# Side-chain replacements in a minibinder against a Paenibacillus oxidoreductase

The target was an SDR family NAD(P)-dependent oxidoreductase from Paenibacillus.

Target sequence: MNTIIVTGASRGIGKAMAERLAADDANHVVCISRTANQLQQPARGGRLDHIAFDLSRTDALDALMDEVFALTDLSCTWRLIWVNNAAVLAPLGPIEECEAGEIAQHVEVNLLAPMLLTSLFIKRTRSLEVDKRLLNISSASAKHLLPGMSCYSASKVALDVFTRCVALEQEKETYPVKVASVWPGMIDTDMQKEARTANFPSSGMFVAAQSGGYLTTPEYTAERLVELLFSESFGSEAVVEKL

Starting minibinder sequence: MTPQFRRQNADARDMKRTHQNLIARADLNSDIDAMFALLAYIATQNYLAEVLKEAVSEEEREEARRLMQEVEEIYGPYNEAYQAQKRLREARQQ

Here is the predicted structure of the unmutated complex.
């Protein structure tokens, strides 16, 4: 079977990915989110499990990995996939107006957690002789710098750089983890709504994206992401800028 | 000019600067870069349209219209170049 772990699976593209993946009886999906998603188990679908976890608790990630692997049957797994999708947008605004606690939490969720989870995933699966893949959900905000989004842009460009370095490290491994990051586009999600309703310098661009019909659906984006994840060429580009 | 208009004018100039920066860094072969340039253009023109509606003098309306024209002069040449390059890419794919 394919075993797929998705963080941030309670809403947005993470939920849509989990729903699409769980519809295939060849898949075992493990969802990680602070609250349970309301996913219905499909009548013909694969296995779906949930772990409630706050990714800002970076001191507990080793225990989270124990829970994940306790739920999985690696003896029946021919492809193992990890998706780092969980992210926060806040804080938004000029950096001097952002609360220190929110800045710290942003870095913990958007950068530190995916870095630590990548490290733990590689370490715990080093001897596993299956197709191993890890996808980091990044953003075009890594390139397109907007006033009021400094934390988000910083975390996403750092995630892209991190992914490039890990990809180079894996080239020499006998059983590598293929890694990539991706810019998924402008998607009709709660995060997009947060951006267009927040009082910060660049919110008008997110209003324009919604009112101009430039947003894709989470379901369409999830379809494209799943195609990327299962592509024979996955990992050939460390940063996938176009779905 | 009213204090409200002065604040709005400063905000519009900041939005124009963001638009200029996005265009200056844009790759003509990148549809994503073009999307960001277009969104900044739309956002700026929408904001200025609201400023124009709220203006209380012809002097304020004329200034808002001038800024709208400046934004048009920034975006127009970029969009023309992008569309020309896009047509070339599409022709090569056939």
């Amino acid at each position: 079977m394919n075993t797929i772990i998705v963080t941030g699976a309670s809403r947005g593209i993470g939920k849509a990915m989990a729903e699409r993946l769980a519809a295939d009886d060849a898949n075992h999906v493990v969802c990680i989110s602070r609250t349970a998603n309301q996913l219905q188990q499909p009548a013909r679908g694969g296995r779906l499990d949930h772990i409630a976890f706050d990714l800002s608790r970076t001191d507990a990630l080793d225990a989270l990995m124990d829970e994940v692997f306790a739920l999985t049957d690696l003896s029946c797994t021919w492809r193992l996939i990890w998706v780092n999708n969980a992210a926060v947008l806040a804080p938004l605004g000029p950096i001097e107006e952002c609360e220190a606690g929110e800045i710290a939490q942003h870095v913990e969720v958007n950068l530190l957690a995916p870095m630590l989870l990548t490290s733990l995933f590689i370490k715990r699966t080093r001897s596993l002789e299956v197709d191993k893949r890890l996808l980091n959900i990044s953003s075009a905000s890594a390139k397109h710098l907007l006033p009021g989004m400094s934390c988000y842009s910083a975390s996403k460009v750092a995630l892209d750089v991190f992914t490039r370095c890990v990809a180079l490290e894996q080239e020499k491994e006998t059983y590598p983890v293929k890694v990539a990051s991706v810019w998924p586009g402008m998607i009709d999600t709660d995060m997009q709504k947060e951006a267009r309703t927040a009082n910060f310098p660049s919110s008008g661009m997110f209003v324009a994206a919604q009112s101009g019909g430039y947003l894709t659906t989470p379901e369409y984006t999830a379809e494209r992401l799943v195609e990327l994840l299962f592509s024979e060429s996955f990992g050939s580009e460390a940063v996938v800028e176009k779905l | 000019m009213t204090p409200q208009f002065r604040r709005q004018n400063a905000d519009a100039r900041d939005m124009k600067r963001t638009h200029q920066n996005l265009i200056a860094r844009a790759d003509l072969n990148s549809d994503i870069d073009a999307m960001f340039a277009l969104l900044a253009y739309i956002a700026t023109q929408n904001y200025l349209a609201e400023v124009l509606k709220e203006a209380v003098s012809e002097e304020e309306r004329e200034e808002a219209r001038r800024l709208m024209q400046e934004v048009e002069e920034i975006y127009g040449p970029y969009n023309e170049a992008y569309q020309a390059q896009k047509r070339l890419r599409e022709a090569r794919q056939q």

All structures were predicted, and each outcome came from comparing computed interfaces rather than from measurement.

## The binder's second helix and its neighbours on the first

The first step made the replacements Asp33Thr and Ile42Val in the binder's second helix, and the variant was expected to be a weaker binder than the start. Thr33 kept the hydrogen bond to target His144 but, lacking a charge, lost the salt bridge to Lys143. Val42 still rested against target Ala208, while binder Leu22 lost touch with target Met205. The missing charge pair was a plausible cause, although neither replacement was tested alone. The starting design remained the current lead.

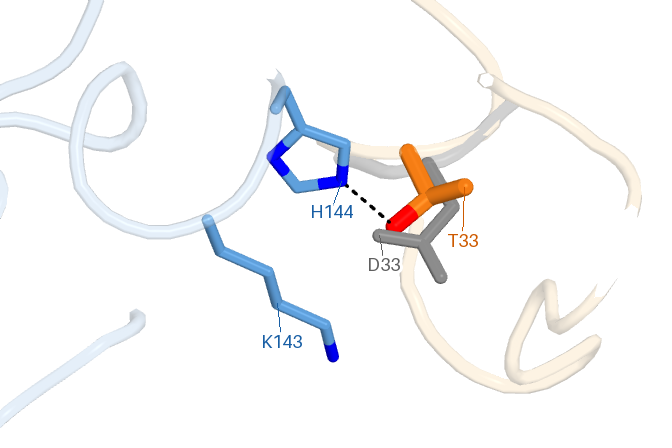
Asp33Thr beside target Lys143 and His144, with the old side chain in gray, the new one in orange and target residues in blue. The close-ups each come from a single predicted structure, whose polar contacts are dashed; the discussion ignores those that don't recur across predictions.

Thr18Ile and Leu22Ala in the first helix, combined with Ile32Ala and Phe36Met in the second, also gave a weaker predicted binder. Leu22 had lain against target His144, Leu146 and Met205, none of which alanine engaged steadily. Met36 kept target His144 but exchanged Ala140 for Leu146. Ile18 settled against target Pro147, and position 32 remained marginal. The loss of nonpolar bulk at 22 and of the ring at 36 may have outweighed the new contacts.

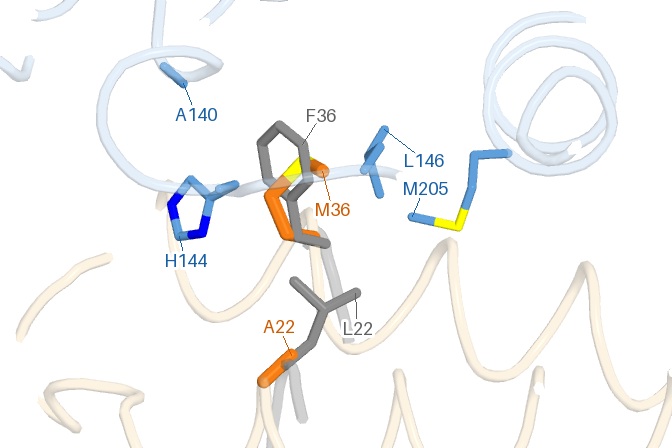
Phe36Met and Leu22Ala with target Ala140, His144, Leu146 and Met205.

The next step, Ala43Val alone, was expected to produce a weaker binder. Further along the second helix, alanine had fitted against target Gly204 and Met205, whereas valine met only Met205. Binder Leu38 and Ile42 also lost their respective contacts with target Tyr214 and Ala208, although Met35 gained Tyr214. Glycine allows another helix to approach closely, and the branched valine probably disturbed that fit.

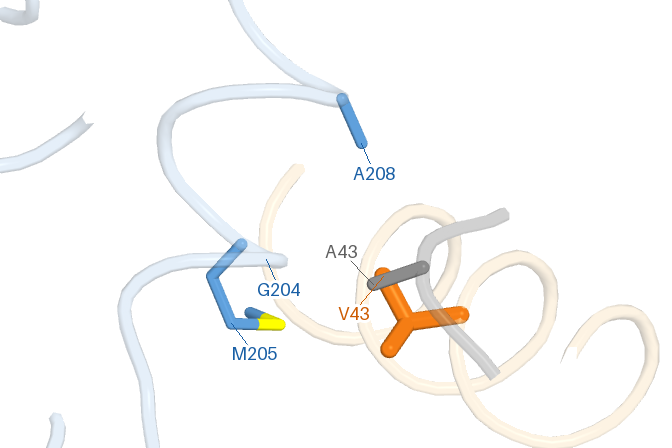
Ala43Val opposite target Gly204, Met205 and Ala208.

With Leu38Ser and Leu39Asp in the second helix, the design was predicted to be a far weaker binder. Leu38 had touched target Tyr214, and Leu39 had occupied a hydrophobic patch formed by Met186, Met205, Ala208, Ala209 and Tyr214. The variant could not be placed reliably on the target, so its contacts were unknown. Burying a carboxylate in that patch would probably be costly, though the serine may have contributed.

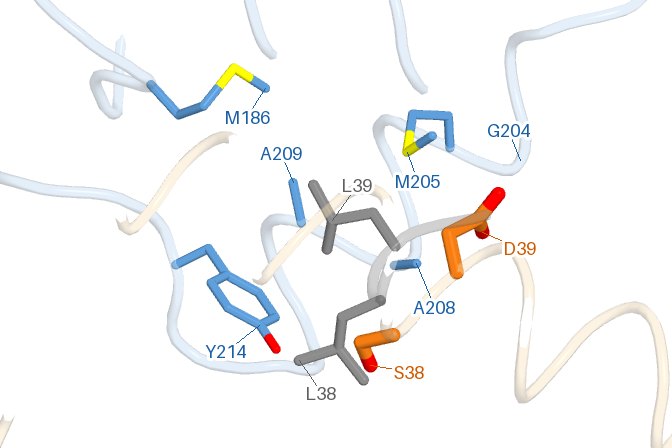
Leu39Asp and Leu38Ser with the target surface around Met186, Met205 and Tyr214.

Leu22Met, in the first helix, left the expected binding strength about the same. Methionine retained the contacts with target Leu146 and Met205 while giving up His144. A flexible nonpolar side chain of similar size thus appeared to be an adequate substitute, but the current lead kept its leucine.

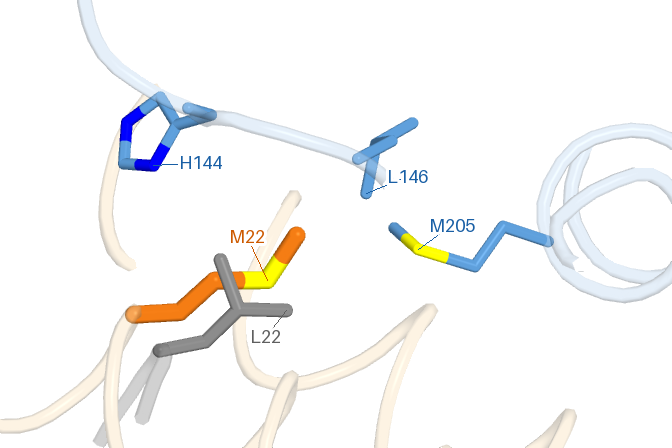
Leu22Met near target His144, Leu146 and Met205.

Met35Thr, Leu39Ile, Ala40Ile and Ala43Asn together yielded what was expected to be a much weaker binder. In the current lead, these second-helix positions covered the target surface around Met186, Gly204 and Met205; for the variant, no dependable arrangement emerged. Threonine and isoleucine branch close to the backbone, which may have altered the fit, and asparagine may have crowded position 43 as valine seemed to. The effects could not be separated.

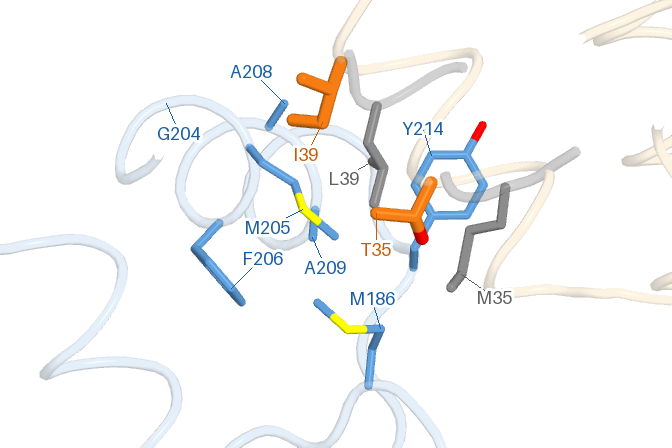
Leu39Ile and Met35Thr with target residues including Met186, Met205 and Tyr214.

## The surface around target Lys143 and His144

The step combining Asp31Ala, Ile32Trp, Asp33Glu and Ala43Glu likewise gave a far weaker binder in prediction. Near the start of the second helix, Asp31 had only grazed target Lys242, and Ile32 had brushed Ala140, His144 and Glu241. Glutamate preserved the charge with which Asp33 paired with target Lys143, but lengthened its reach. Without a trustworthy model of the complex, crowding by Trp32 or burial of Glu43 remained only possible explanations.

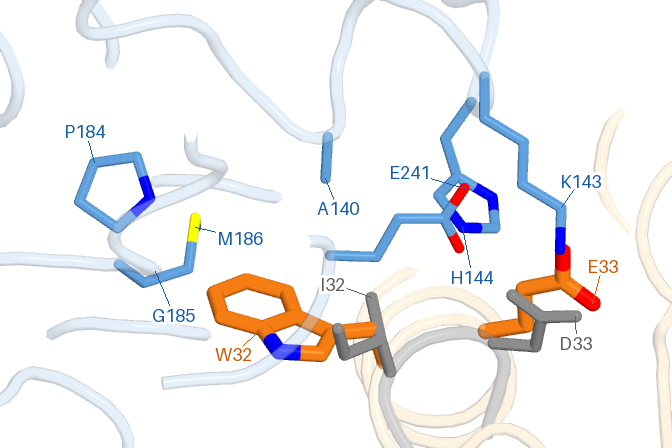
Ile32Trp and Asp33Glu, laid onto the earlier design's pose, near target Ala140, Lys143, His144 and Glu241.

A far weaker binder was also expected from Leu22Lys, Asp31Gln, Asp33Arg and Phe36His, and the variant's position on the target was uncertain. Arginine put a positive charge where aspartate had paired with target Lys143, which suggested repulsion. Lysine and histidine also brought polarity to positions that had made nonpolar contacts around target His144. Any of these changes could have contributed.

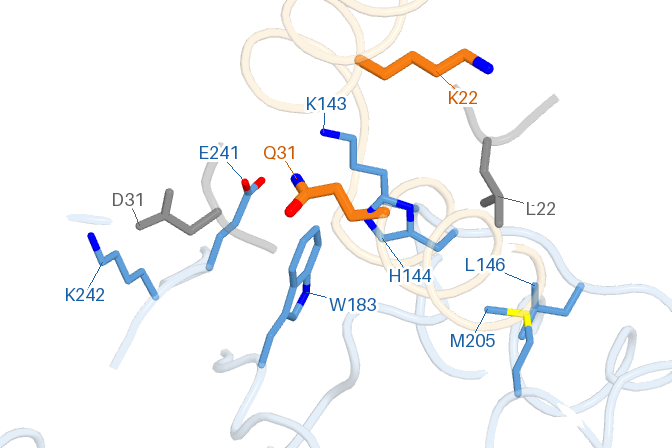
Leu22Lys and Asp31Gln, superimposed on the earlier design's pose, with target His144, Leu146, Met205 and Lys242 among the residues drawn.

Phe36Trp, made alone in the second helix, was expected to give a stronger binder and became the current lead. Phenylalanine had contacted target Ala140 and His144. Tryptophan kept both and extended to Leu146, Met186 and Met205, while binder Ile32 came to rest against target Lys242. The larger indole ring appeared to fill space that phenylalanine had left open, linking the His144 loop to the methionine-rich patch.

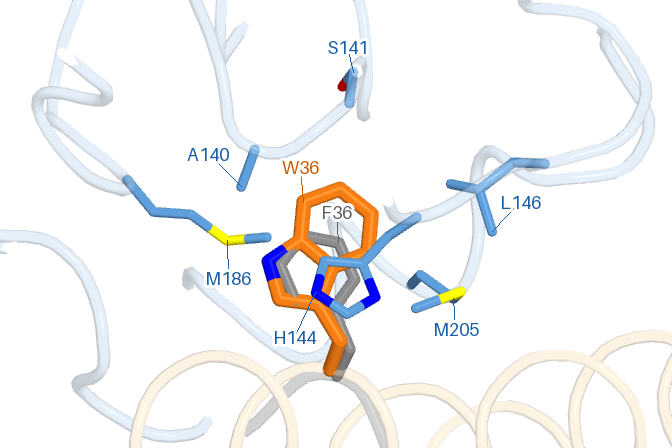
Phe36Trp among target Ala140, Ser141, His144, Leu146, Met186 and Met205.

Trp36Gln with Ala43Gln turned this new lead into a much weaker predicted binder, and neither replacement was kept. No convincing bound arrangement was found. Glutamine removed the broad aromatic surface at 36 and added polar bulk at 43, opposite target Gly204. Both were plausible liabilities, given the earlier single replacements at these positions.

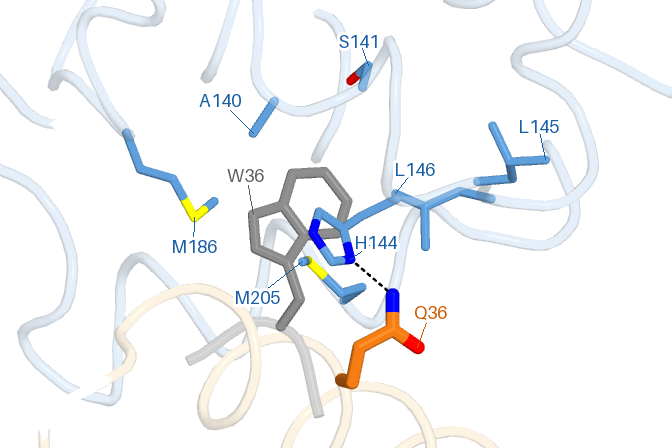
Trp36Gln with target residues including Ala140, His144, Leu146, Met186 and Met205.

The following step introduced Asp31Glu, Ile32Ala, Asp33Ile and Ala40Gln, and a weaker binder was expected. Glu31 preserved the salt bridge that Asp31 made with target Lys242 in the current lead, and Ala32 met Trp183 instead of Lys242. Ile33 still touched target His144 but lost both the hydrogen bond to it and the salt bridge to Lys143. Gln40 only skimmed target Leu146 and Met205. The polar losses at 33 echoed the first step, although several other contacts shifted too.

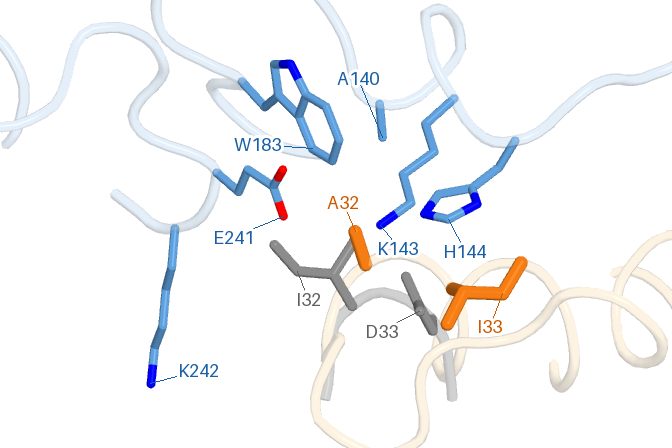
Asp33Ile and Ile32Ala near target Lys143, His144, Trp183 and Lys242.

## The first helix and the target loop around Pro147

His19Leu and Arg25Gly, both in the first helix, were predicted to make a stronger binder and were carried forward. Position 19 had no lasting contact with the target before or after. Glycine gave up the hydrogen bond from Arg25 to the backbone of target Lys143, and binder Asp33 lost its packing against His144. The contacts therefore did not explain the improvement.

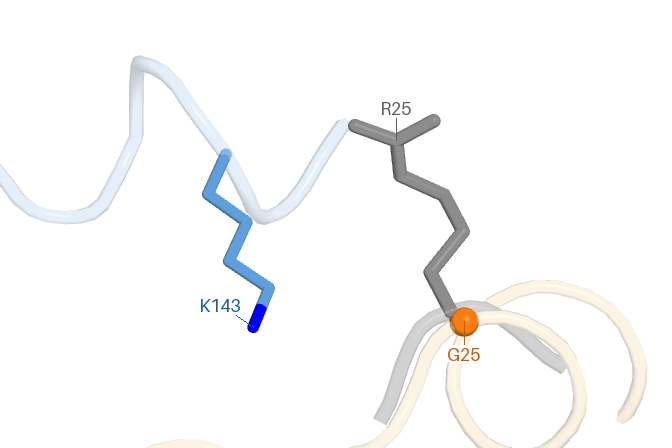
Arg25Gly beside target Lys143.

Arg13Leu and Asp14Leu in the first helix, Ala37Val in the second and Glu72Arg in the third gave a design expected to be a stronger binder, which became the current lead. Of the new residues, only Leu14 engaged the target, lying against Pro147. Binder Asp33 regained its packing with target His144, while Leu38 drew away from Tyr214. Leucine suits the nonpolar ring of proline and may have extended the interface, but its share of the gain was not isolated.

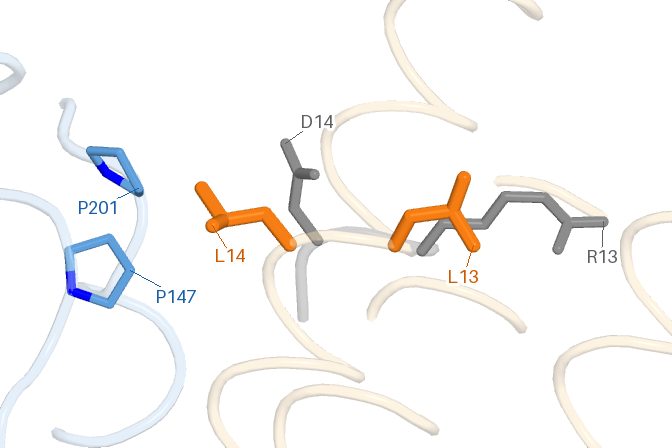
Asp14Leu and Arg13Leu with target Pro147 and Pro201.

## The hydrophobic patch and its borders

After Leu22Lys, Asp33Asn, Leu38Phe and Leu39Lys, the expectation was of a far weaker binder, with no reliable placement on the target. Leu39 had been seated among target Met186, Ala208, Ala209 and Tyr214, a setting probably as unsuitable for lysine as for aspartate. The step also removed the charge facing target Lys143 and put a lysine beside His144, so the loss could not be assigned to one position.

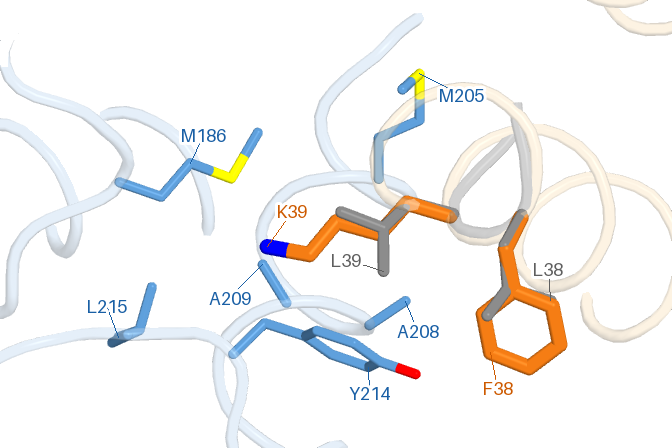
Leu39Lys and Leu38Phe, laid onto the earlier design's pose, near target Met186, Ala208, Ala209 and Tyr214.

Thr2Ser, Lys16Met, Leu38Lys and Leu67Ile were expected to make neither a stronger nor a weaker binder, and were not retained. Lys38 formed a hydrogen bond with target Tyr214, which leucine had by then only brushed. The other positions, in the N-terminal loop and the first and third helices, made no sustained target contact. Position 38 seemed peripheral enough to accept a charge.

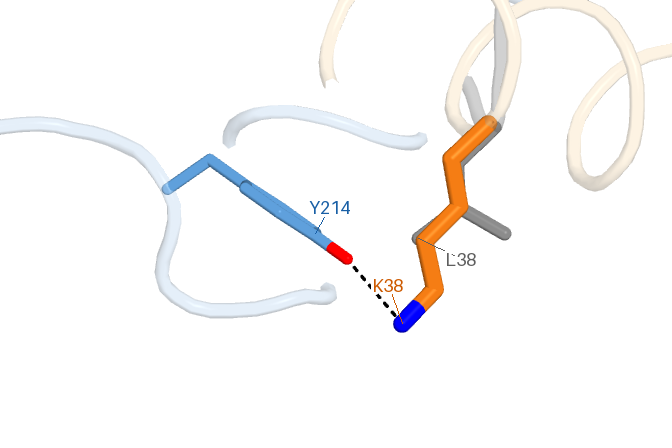
Leu38Lys beside target Tyr214.

The single replacement Leu22Tyr gave a weaker predicted binder. Leucine at this stage contacted only target His144, whereas tyrosine lay against His144 and Leu145 and hydrogen-bonded to the backbone of both. Elsewhere, packing was lost between binder Thr18 and target Pro147, Asp33 and His144, and Trp36 and Leu146, although Leu39 gained Met205. Accommodating the rigid ring may have cost its neighbours more than the hydrogen bonds returned.

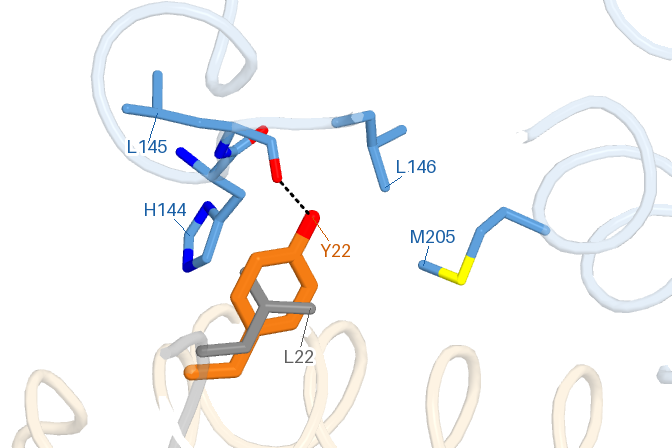
Leu22Tyr with target His144, Leu145, Leu146 and Met205.

With Ala40Glu in the second helix, the design was expected to bind about as strongly as the current lead, which stayed unchanged. Alanine had sat against target Met205, while glutamate made only glancing contact with Leu146 and Met205. Binder Leu39 picked up Met205, perhaps compensating, and the carboxylate may have remained exposed to solvent.

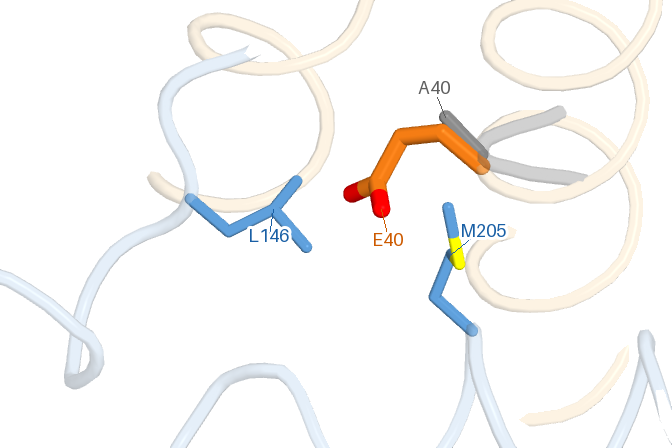
Ala40Glu near target Leu146 and Met205.

## The interface as a whole

The best design carried Arg13Leu, Asp14Leu, His19Leu, Arg25Gly, Phe36Trp, Ala37Val and Glu72Arg. It was expected to be a far stronger binder than the start, and its interface was predicted with confidence.

Final sequence: MTPQFRRQNADALLMKRTLQNLIAGADLNSDIDAMWVLLAYIATQNYLAEVLKEAVSEEEREEARRLMQEVREIYGPYNEAYQAQKRLREARQQ

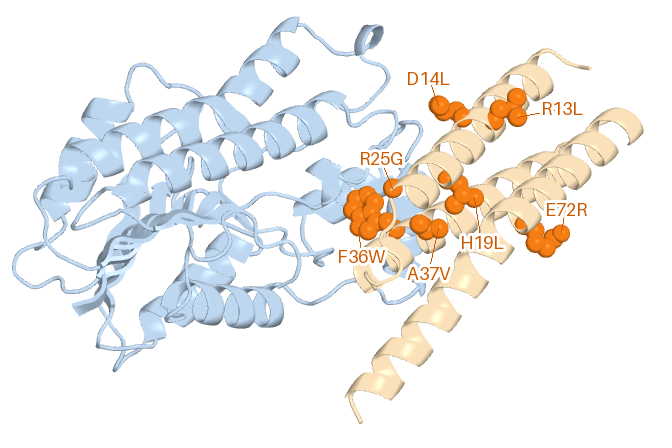
The whole final complex, with the target in pale blue, the binder in pale orange and side chains that differ from the start as orange spheres.

The predictions favored an interface carried by the binder's second helix. The clearest preferences, each supported by a single replacement, were for tryptophan at 36, spanning target Ala140, His144, Leu146 and Met186, and for a small alanine at 43, opposite Gly204. Leucine at 39 suited the hydrophobic patch, flanked by binder Met35 and Ile42, and aspartate at 33 suited target Lys143 and His144, although these positions were only ever changed alongside others.

On the first helix, the predictions favored leucine at 22, with methionine comparable where it was tried. Leucine at 14, against target Pro147, belonged to a favorable combination, as did Leu19 and Gly25, whose benefit was unexplained. Binder positions 38 and 40 tolerated lysine and glutamate respectively, without predicted gain. The changes to avoid were added bulk at 43 and tyrosine at 22 and, on the less direct evidence of combined replacements, a charge at 39 or 22, a smaller or polar residue at 36, and loss of the aspartate at 33.